A phenylalanine sits on one strand of the target, flanked by tyrosine and leucine side chains in a greasy patch with charged residues around its rim. The target is an allene oxide cyclase barrel-like domain-containing protein from Actinomycetes, and the minibinder, 91 residues long, lays its own strands across this patch. Every structure and outcome here is computed, so statements about binding are a model's predictions and not measurements.

Target sequence: MADLIVLRVPNEVVVKVVDDVVDLTDPQIGQSGVFDDELYDPDGKLIGTSHGSFRIEYVRPGDGGLLTYYSEDLTLDDGTIHAEGWADFNDVRTSKWVYYPATGTGGRYEGLTGFRTWRMTGVRAAAEARILLAE

Starting binder: MSRKRSFRLSDDATAEVDQEGQYLAIKVTRRGLIFRVVAILSEDPDEKPVVFFKPPAGEDESAYIKELIDLTSNLLARLQREFLEELAEEQ

The predicted pose of the binder on its target:
Amino acid sequence: MADLIVLRVPNEVVVKVVDDVVDLTDPQIGQSGVFDDELYDPDGKLIGTSHGSFRIEYVRPGDGGLLTYYSEDLTLDDGTIHAEGWADFNDVRTSKWVYYPATGTGGRYEGLTGFRTWRMTGVRAAAEARILLAE
Amino acid sequence: MSRKRSFRLSDDATAEVDQEGQYLAIKVTRRGLIFRVVAILSEDPDEKPVVFFKPPAGEDESAYIKELIDLTSNLLARLQREFLEELAEEQ
């Protein structure tokens, strides 16, 4: 039987971000950033943090997607998760849901895999997220 | 909350589905081999589900991914339609 864990994070707050994306309407290949976020659950409880980075790497042939590589380490009250993968920065900047692989690296999540998903809800300020993991 | 169901995919394959809203964990058993899938059903009828196929340890990932996609495509489409119908009924 597959055991699905869904971590619901209606509010993920950007506590610190350093990036060189000067104009979100005109992102450029090679632009990057690092961020530190706090993750809040549906009751408003702080359940963890994320430390991560992104880099806009290239334009996808065909549709012009701006393929951006994300890498994050999430530290939660009951374990740790690493997530990394590709997202289209055009989706990020227009508040569409993005997703990339996630792997549990410690505690409750050790050995589980799935997705880190999120959408921007405030520029350099906030996101809504879900993390799903299963055996 | 979560919904657990079993489906027959073919003469020699079954799937156990653990579903929480749009989120799925699927265990496919075929000839004693176990394949695992994590998926996100779409709330947008114009978008496809997102699927992450977990390769068996030590196996060629690309070969197993194609076979697993073929085996599970009808189930995922069925679950996607069902989810959208349920979402519309919630008004």
């Amino acid at each position: 039987m597959a055991d699905l864990i869904v971590l619901r994070v209606p509010n993920e707050v950007v506590v610190k971000v350093v990036d060189d994306v000067v104009d979100l309407t005109d992102p450029q290949i090679g632009q990057s950033g690092v961020f530190d976020d706090e993750l809040y659950d549906p009751d408003g409880k702080l359940i963890g943090t994320s430390h991560g980075s992104f880099r806009i790497e290239y334009v996808r042939p065909g549709d012009g997607g701006l393929l951006t590589y994300y890498s994050e380490d999430l530290t939660l009250d009951d374990g740790t998760i690493h997530a990394e993968g590709w997202a289209d920065f055009n989706d990020v900047r227009t508040s569409k849901w993005v997703y990339y692989p996630a792997t549990g690296t410690g505690g409750r999540y050790e050995g589980l895999t799935g997705f880190r998903t999120w959408r921007m809800t405030g520029v350099r300020a906030a996101a809504e997220a879900r993390i799903l993991l299963a055996e | 909350m979560s919904r657990k169901r079993s489906f027959r995919l073919s003469d020699d394959a079954t799937a156990e589905v653990d579903q929480e809203g749009q989120y799925l964990a699927i265990k496919v058993t075929r000839r004693g081999l176990i394949f695992r899938v994590v998926a996100i059903l779409s709330e947008d009828p114009d978008e496809k589900p997102v699927v992450f196929f977990k390769p068996p340890a030590g196996e060629d990932e690309s070969a197993y991914i194609k076979e697993l996609i073929d085996l599970t495509s009808n189930l995922l489409a069925r679950l996607q339609r069902e989810f959208l119908e349920e979402l519309a009924e919630e008004q």

That phenylalanine is the target's Phe115, initially covered by the binder's Val38, Ile40, Val50 and Phe52. Edits always refer to the binder. Each variant is compared with the parent sequence, meaning the best design so far.

With Tyr23His/Ile26Ala/Lys27Arg, predicted affinity decreases. In the parent sequence, Tyr23 on strand 3 lies against the target's Val6, Arg130 and Leu132, Lys27 against Met1, and Ile26 only grazes Ala2. The variant has no reliable placement, so its contacts cannot be read, though a smaller, more polar histidine may cover Tyr23's site less well.

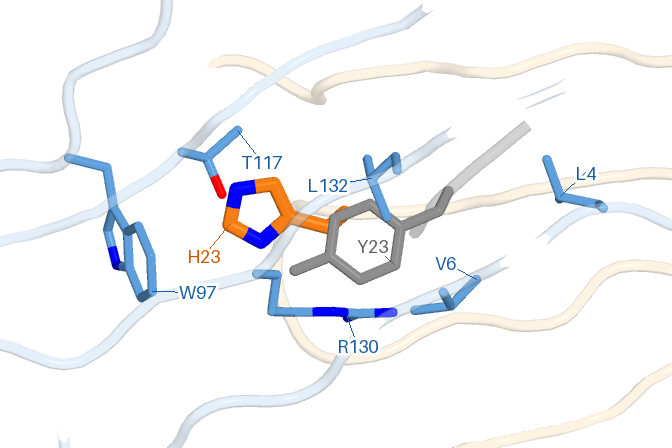
Tyr23His near the target's Val6, Arg130 and Leu132, with the old side chain gray, the new one orange and target residues blue. Dashes in these pictures mark polar contacts in a single prediction; the discussion ignores those that don't recur across predictions.

Val38Met/Phe52Thr leaves predicted affinity about the same. Met38 on strand 4 keeps valine's contacts with the target's Gly114, Phe115 and Leu132 and also reaches Leu133. Thr52 on strand 5 still touches Phe115 but loses Thr113. The gain and loss may offset each other.

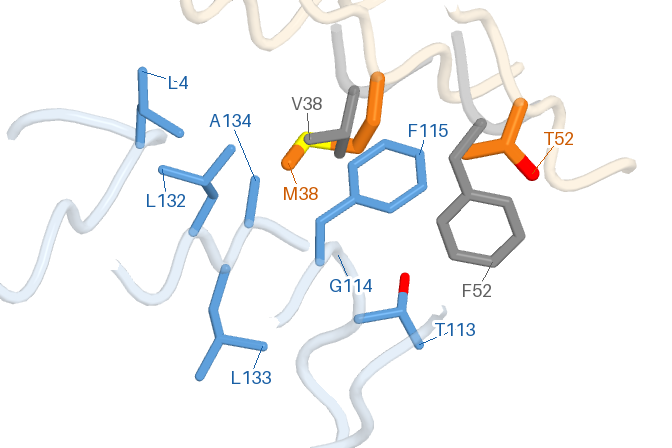
Val38Met/Phe52Thr beside the target's Thr113, Phe115, Leu132 and Leu133.

For Glu16Ala/Ala25Gly/Phe52Tyr, predicted affinity is much lower, and the model cannot settle on a complex. Alanine cannot make Glu16's hydrogen bond to the backbone of the target's Met1, glycine removes the methyl resting on Leu4, and tyrosine adds a hydroxyl near Thr113 and Phe115. Any of these could be responsible.

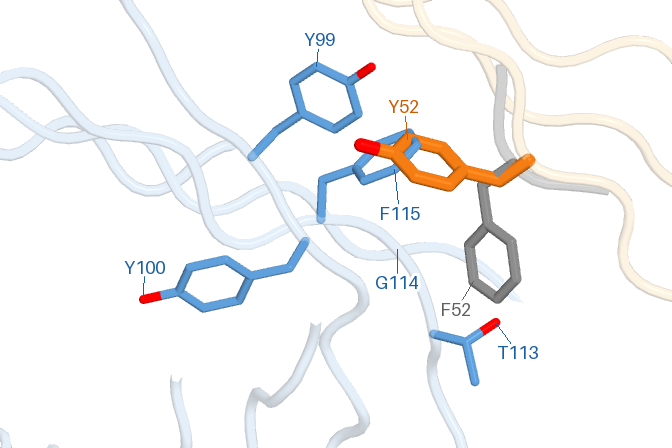
Phe52Tyr, laid onto the earlier design's pose, near the target's Thr113 and Phe115.

Phe52His/Lys54Glu sharply decreases predicted affinity. Both strand 5 residues originally touch the target's Thr113, and Lys54 also meets Glu135. No dependable pose emerges, but placing an acid beside that glutamate plausibly causes repulsion.

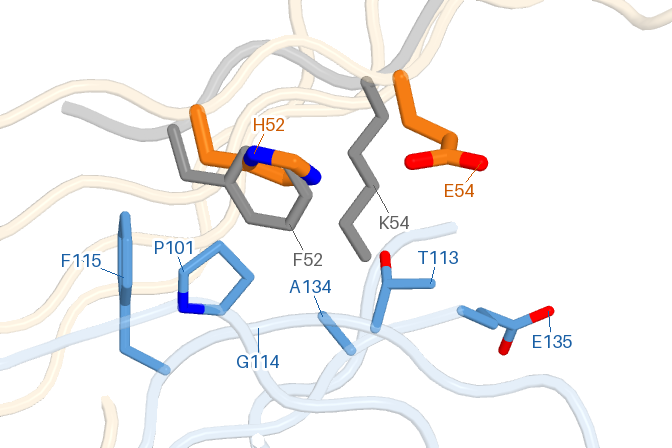
Phe52His/Lys54Glu with the target's Thr113, Phe115 and Glu135.

Glu16Ala/Glu20Arg/Ile40Val gives far lower predicted affinity and an uncertain placement. Glu20 on strand 2 normally forms a salt bridge with the target's Arg8, which an arginine would be expected to repel. The variant also removes Glu16's side chain acid and shortens Ile40 over Tyr99, Phe115 and Leu132, so the cause is unresolved.

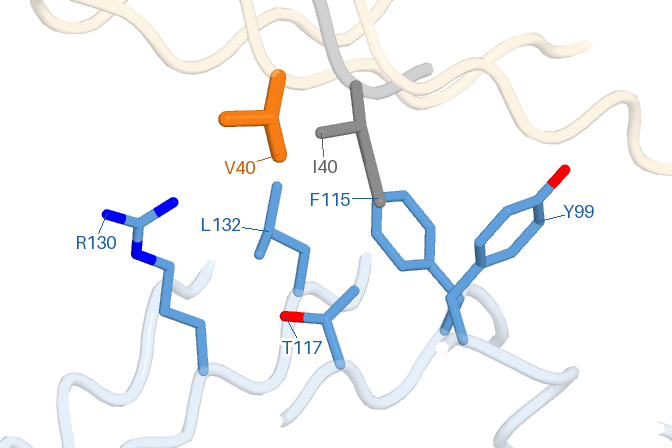
Ile40Val facing the target's Tyr99, Phe115 and Leu132.

With Lys27Arg/Phe52Arg, predicted affinity increases greatly. Arg52 retains phenylalanine's contacts with the target's Thr113 and Phe115, adds Pro101 and Gly114, and hydrogen bonds to the backbone of Ala102 and Gly114. Arginine can lay its hydrocarbon stem on a ring while its tip reaches backbone carbonyls. Arg27 loses steady contact with Met1, making position 52 the likelier source of the gain, although neither edit is tested alone. Both pass into the parent sequence.

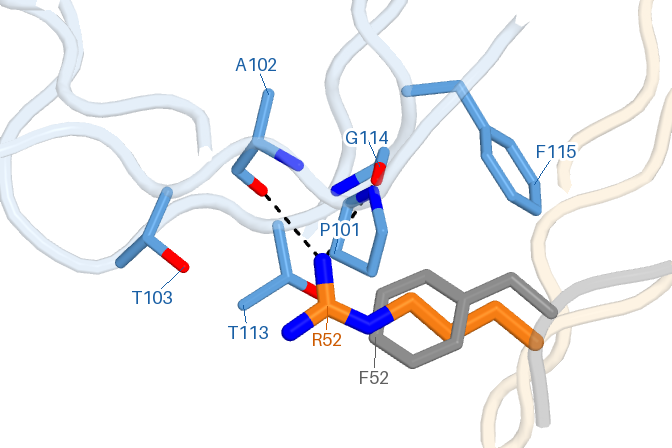
Phe52Arg among the target's Pro101, Ala102, Thr113, Gly114 and Phe115.

Ala25Phe/Arg27Trp/Ala39Glu makes predicted affinity much lower, with no trustworthy complex. Ala25 on strand 3 already touches the target's Leu4, so a ring may not fit there. Tryptophan adds further bulk at a position without steady contact, and glutamate puts a charge where Ala39 skims Leu132.

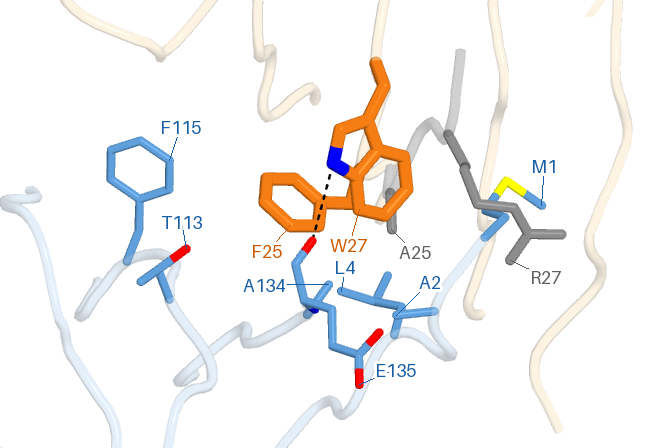
Ala25Phe/Arg27Trp near the target's Met1, Ala2 and Leu4.

Under Glu20Phe/Tyr23Gln, predicted affinity decreases. The binder shifts, and Phe20 lies on the target's Trp97 and Arg130, abandoning Val6 and the Arg8 salt bridge. Gln23 keeps the hydrogen bond to Arg130 that Tyr23 makes in this parent sequence and adds one to Thr117, but leaves Val6. Elsewhere, the binder's Arg36 gains a salt bridge with Asp3, while its Asp18 loses a hydrogen bond to the Leu4 backbone. The new contacts apparently fail to repay the old.

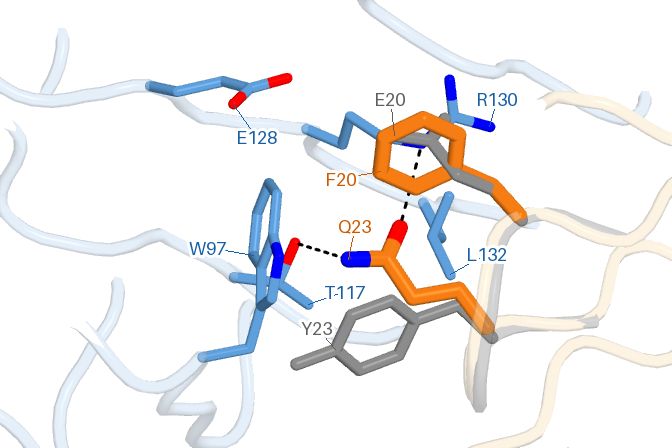
Tyr23Gln/Glu20Phe, with the old binder laid onto the new pose, near the target's Trp97, Thr117 and Arg130.

Predicted affinity for Gln22Trp/Tyr23Glu is far lower, and the binding geometry is undetermined. Loop residue Gln22 only brushes the target's Arg130. Glutamate at 23 could in principle pair with that arginine, but it is probably a poor substitute for a ring over Val6 and Leu132.

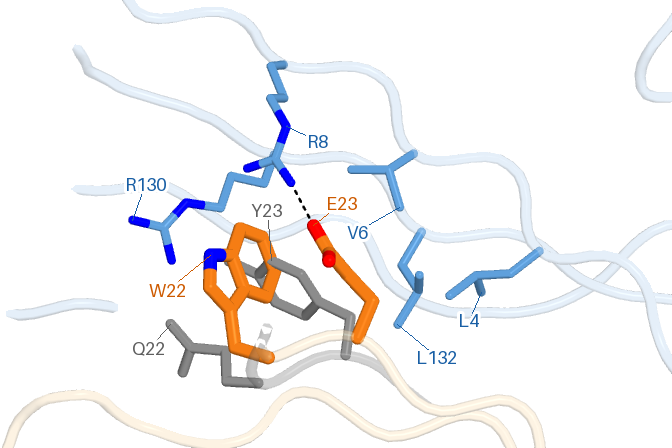
Gln22Trp/Tyr23Glu beside the target's Val6, Arg130 and Leu132.

Glu20Phe/Arg52Asn/Lys54Tyr brings a large decrease in predicted affinity, without a credible pose. The acid facing the target's Arg8 is gone, asparagine may be too short to span Arg52's site from Phe115 to Ala102, and a bulky ring replaces a lysine that lightly touches Gly111, Thr113 and Glu135.

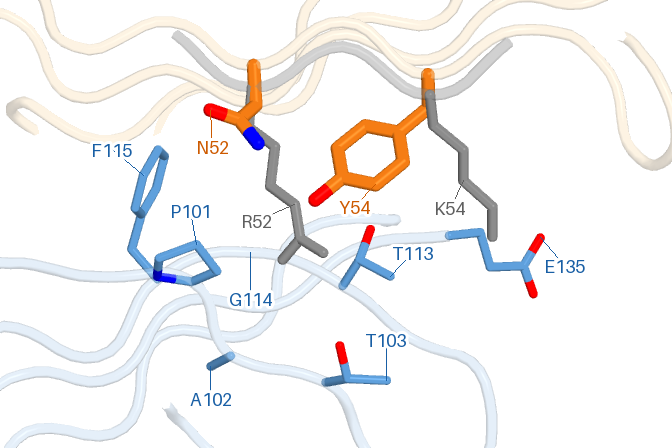
Arg52Asn/Lys54Tyr, laid onto the earlier design's pose, near the target's Pro101, Thr113, Phe115 and Glu135.

With Glu20Gln/Arg36Ser/Val50Leu, predicted affinity is essentially unchanged. Gln20 stays on the target's Val6 and trades the Arg8 salt bridge for packing and a backbone hydrogen bond at Leu4. Ser36 gives up the salt bridge to Glu135 but still bonds to its backbone. Leu50 keeps Tyr99 and loses Phe115. Both salt bridges therefore seem dispensable when neutral polar groups take over.

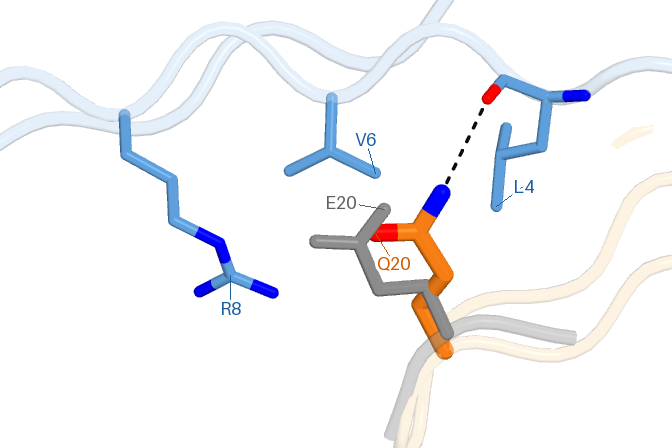
Glu20Gln with the target's Leu4, Val6 and Arg8.

Gln22Glu/Ala25Leu greatly decreases predicted affinity, and the model places the binder only uncertainly. Position 22 has little contact with the target's Arg130, whereas Ala25 sits directly on Leu4. Glycine, phenylalanine and leucine at 25 all occur in such losses, suggesting a space sized for a methyl, though each comes with other edits.

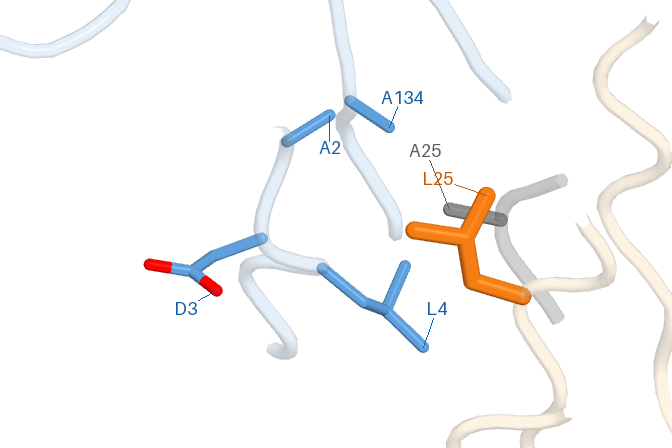
Ala25Leu next to the target's Asp3 and Leu4.

For Arg36Glu/Val38Thr, predicted affinity is much lower. Glu36 still touches the target's Glu135 but loses both the salt bridge and the backbone hydrogen bond. Thr38 contacts Gly114 and Ala134, no longer Phe115 or Leu132. Like charges and a hydroxyl in the greasy patch probably both hurt, despite a new salt bridge from the binder's Arg27 to Glu135.

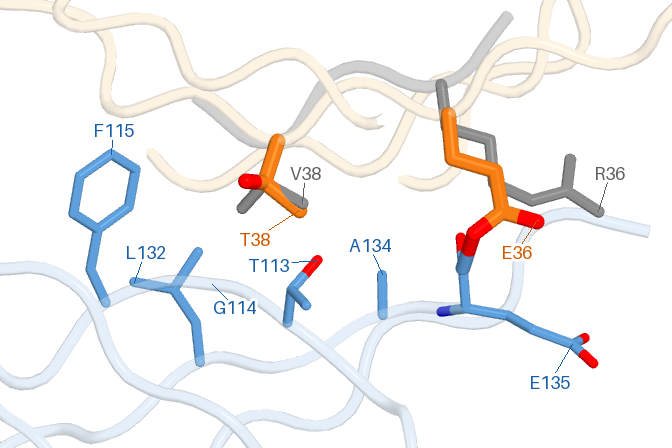
Arg36Glu/Val38Thr near the target's Phe115, Leu132, Ala134 and Glu135.

Glu20Asp/Lys54Arg/Gln80Lys increases predicted affinity. Asp20 preserves the contact with the target's Val6 and the salt bridge to Arg8. Where lysine made only glancing contacts, Arg54 rests on Thr113 and hydrogen bonds to the Gly111 backbone. Lys80, on the helix, has no steady target contact, and the binder's Arg36 loses its Glu135 salt bridge. Arg54 offers the clearest explanation but is not isolated. All three edits join the parent sequence.

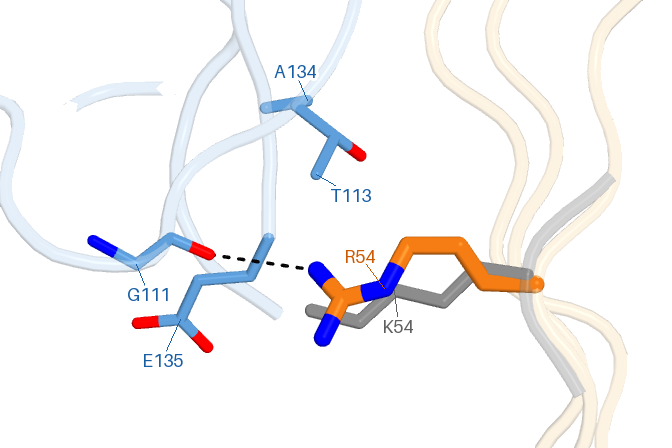
Lys54Arg with the target's Gly111, Thr113 and Glu135.

Tyr23Phe/Val50Ile yields far lower predicted affinity. Phe23 keeps the target's Arg130 and Leu132 but exchanges Val6 for Trp97 and Thr117, while Ile50 touches Tyr99 and Phe115 as valine did. The binder's Asp18, Asp20 and Val38 lose packing on Leu4, Val6 and Gly114 respectively, suggesting a looser fit.

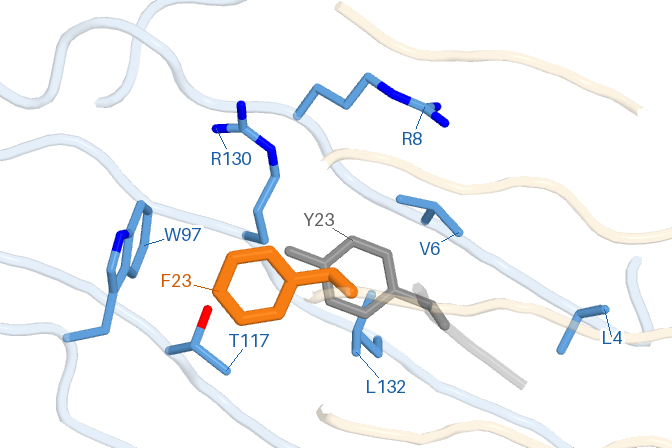
Tyr23Phe among the target's Val6, Trp97, Thr117, Arg130 and Leu132.

With Tyr23Phe/Ala57Pro, predicted affinity decreases steeply. Phe23 touches the same target residues as tyrosine, Val6, Arg130 and Leu132, and loop position 57 makes no steady contact before or after. The contacts do not explain this loss.

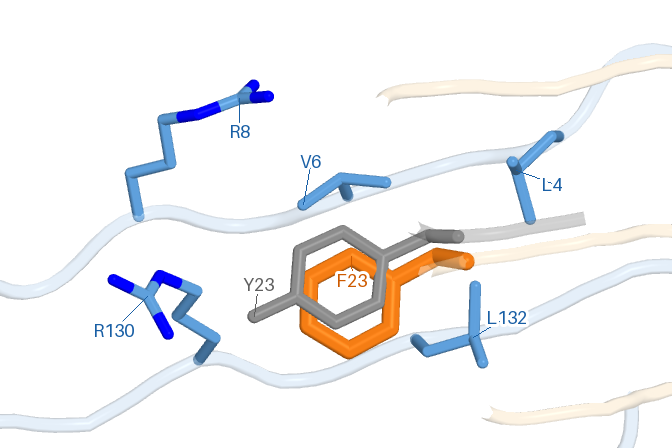
Tyr23Phe facing the target's Val6, Arg130 and Leu132.

Ser2Ile/Tyr23Phe/Leu24Val has lower predicted affinity. Ile2, in a loop, gains packing on the target's Leu4, Val24 grazes that residue as leucine did, and Phe23 keeps tyrosine's neighbours. The binder's Gln22 even gains a hydrogen bond to Arg130 and its Arg36 recovers the Glu135 salt bridge, so added contacts are no guarantee of improvement.

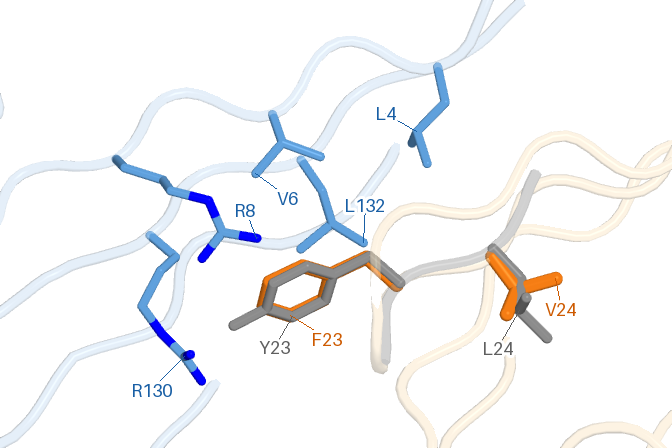
Tyr23Phe/Leu24Val near the target's Leu4, Val6, Arg130 and Leu132.

Predicted affinity holds roughly level with Val50Ile/Arg52Gln/Arg54Lys. Ile50 keeps the target's Tyr99 and Phe115. Gln52 loses Pro101 but stays on Gly114 and Phe115, hydrogen bonding to Thr113 and the Gly114 backbone. Lys54 swaps the Gly111 bond for bonds to Thr113 and the Ala134 backbone. Other long hydrogen bond donors can apparently stand in for the arginines.

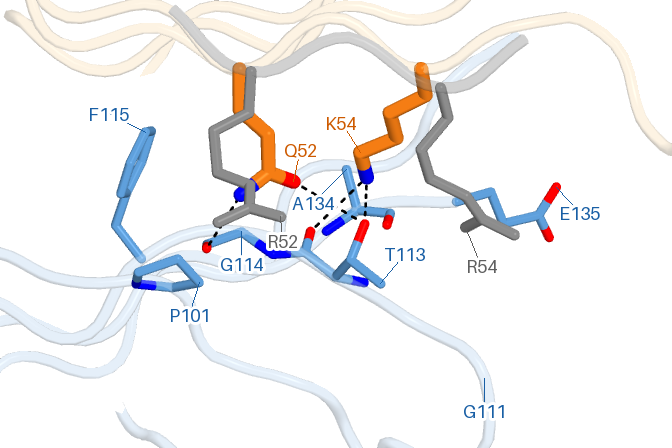
Arg52Gln/Arg54Lys beside the target's Thr113, Gly114, Phe115 and Ala134.

Under Tyr23Phe/Arg30Tyr/Val50Ile, predicted affinity is lower. Positions 23 and 50 keep their partners and position 30 has no steady contact, though the binder's Lys4 loses a salt bridge with the target's Asp3. Since Val50Ile is tolerated elsewhere and every Tyr23Phe variant loses, the tyrosine hydroxyl probably matters, for reasons the contacts leave unclear.

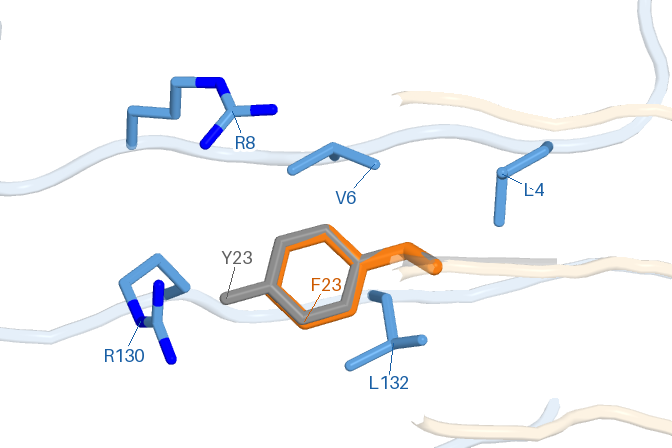
Tyr23Phe with the target's Val6, Arg8, Arg130 and Leu132.

The best design overall carries Glu20Asp/Lys27Arg/Phe52Arg/Lys54Arg/Gln80Lys. Its modelled interface is confident, and its predicted affinity is much higher than the starting binder's.

Final sequence: MSRKRSFRLSDDATAEVDQDGQYLAIRVTRRGLIFRVVAILSEDPDEKPVVRFRPPAGEDESAYIKELIDLTSNLLARLKREFLEELAEEQ

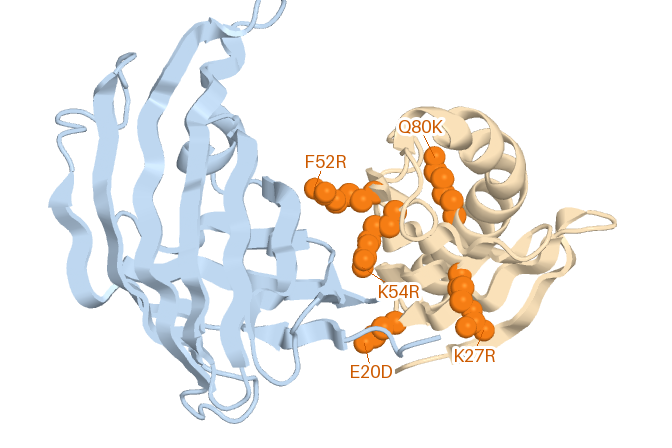
The whole final complex, with the target pale blue, the binder pale orange and side chains that differ from the start as orange spheres.

The predictions favor nonpolar side chains at binder positions 38, 40 and 50, covering the target's Tyr99, Phe115 and Leu132. They favor tyrosine at 23 against Val6, Arg130 and Leu132, and alanine at 25 against Leu4, alongside the binder's Asp18, which bonds to the Leu4 backbone. Positions 52 and 54 suit long hydrogen bond donors along the target's Gly111 to Phe115 stretch, with arginine at both in the best design. Position 20 suits an acid facing Arg8, although glutamine is tolerated, and position 36 a residue able to bond to the Glu135 backbone.

With the caution that edits always come in groups, the predictions argue against replacing Tyr23, resizing Ala25, making position 38 polar, putting arginine or phenylalanine at 20, and placing acids at 36 or 54 beside the target's Glu135.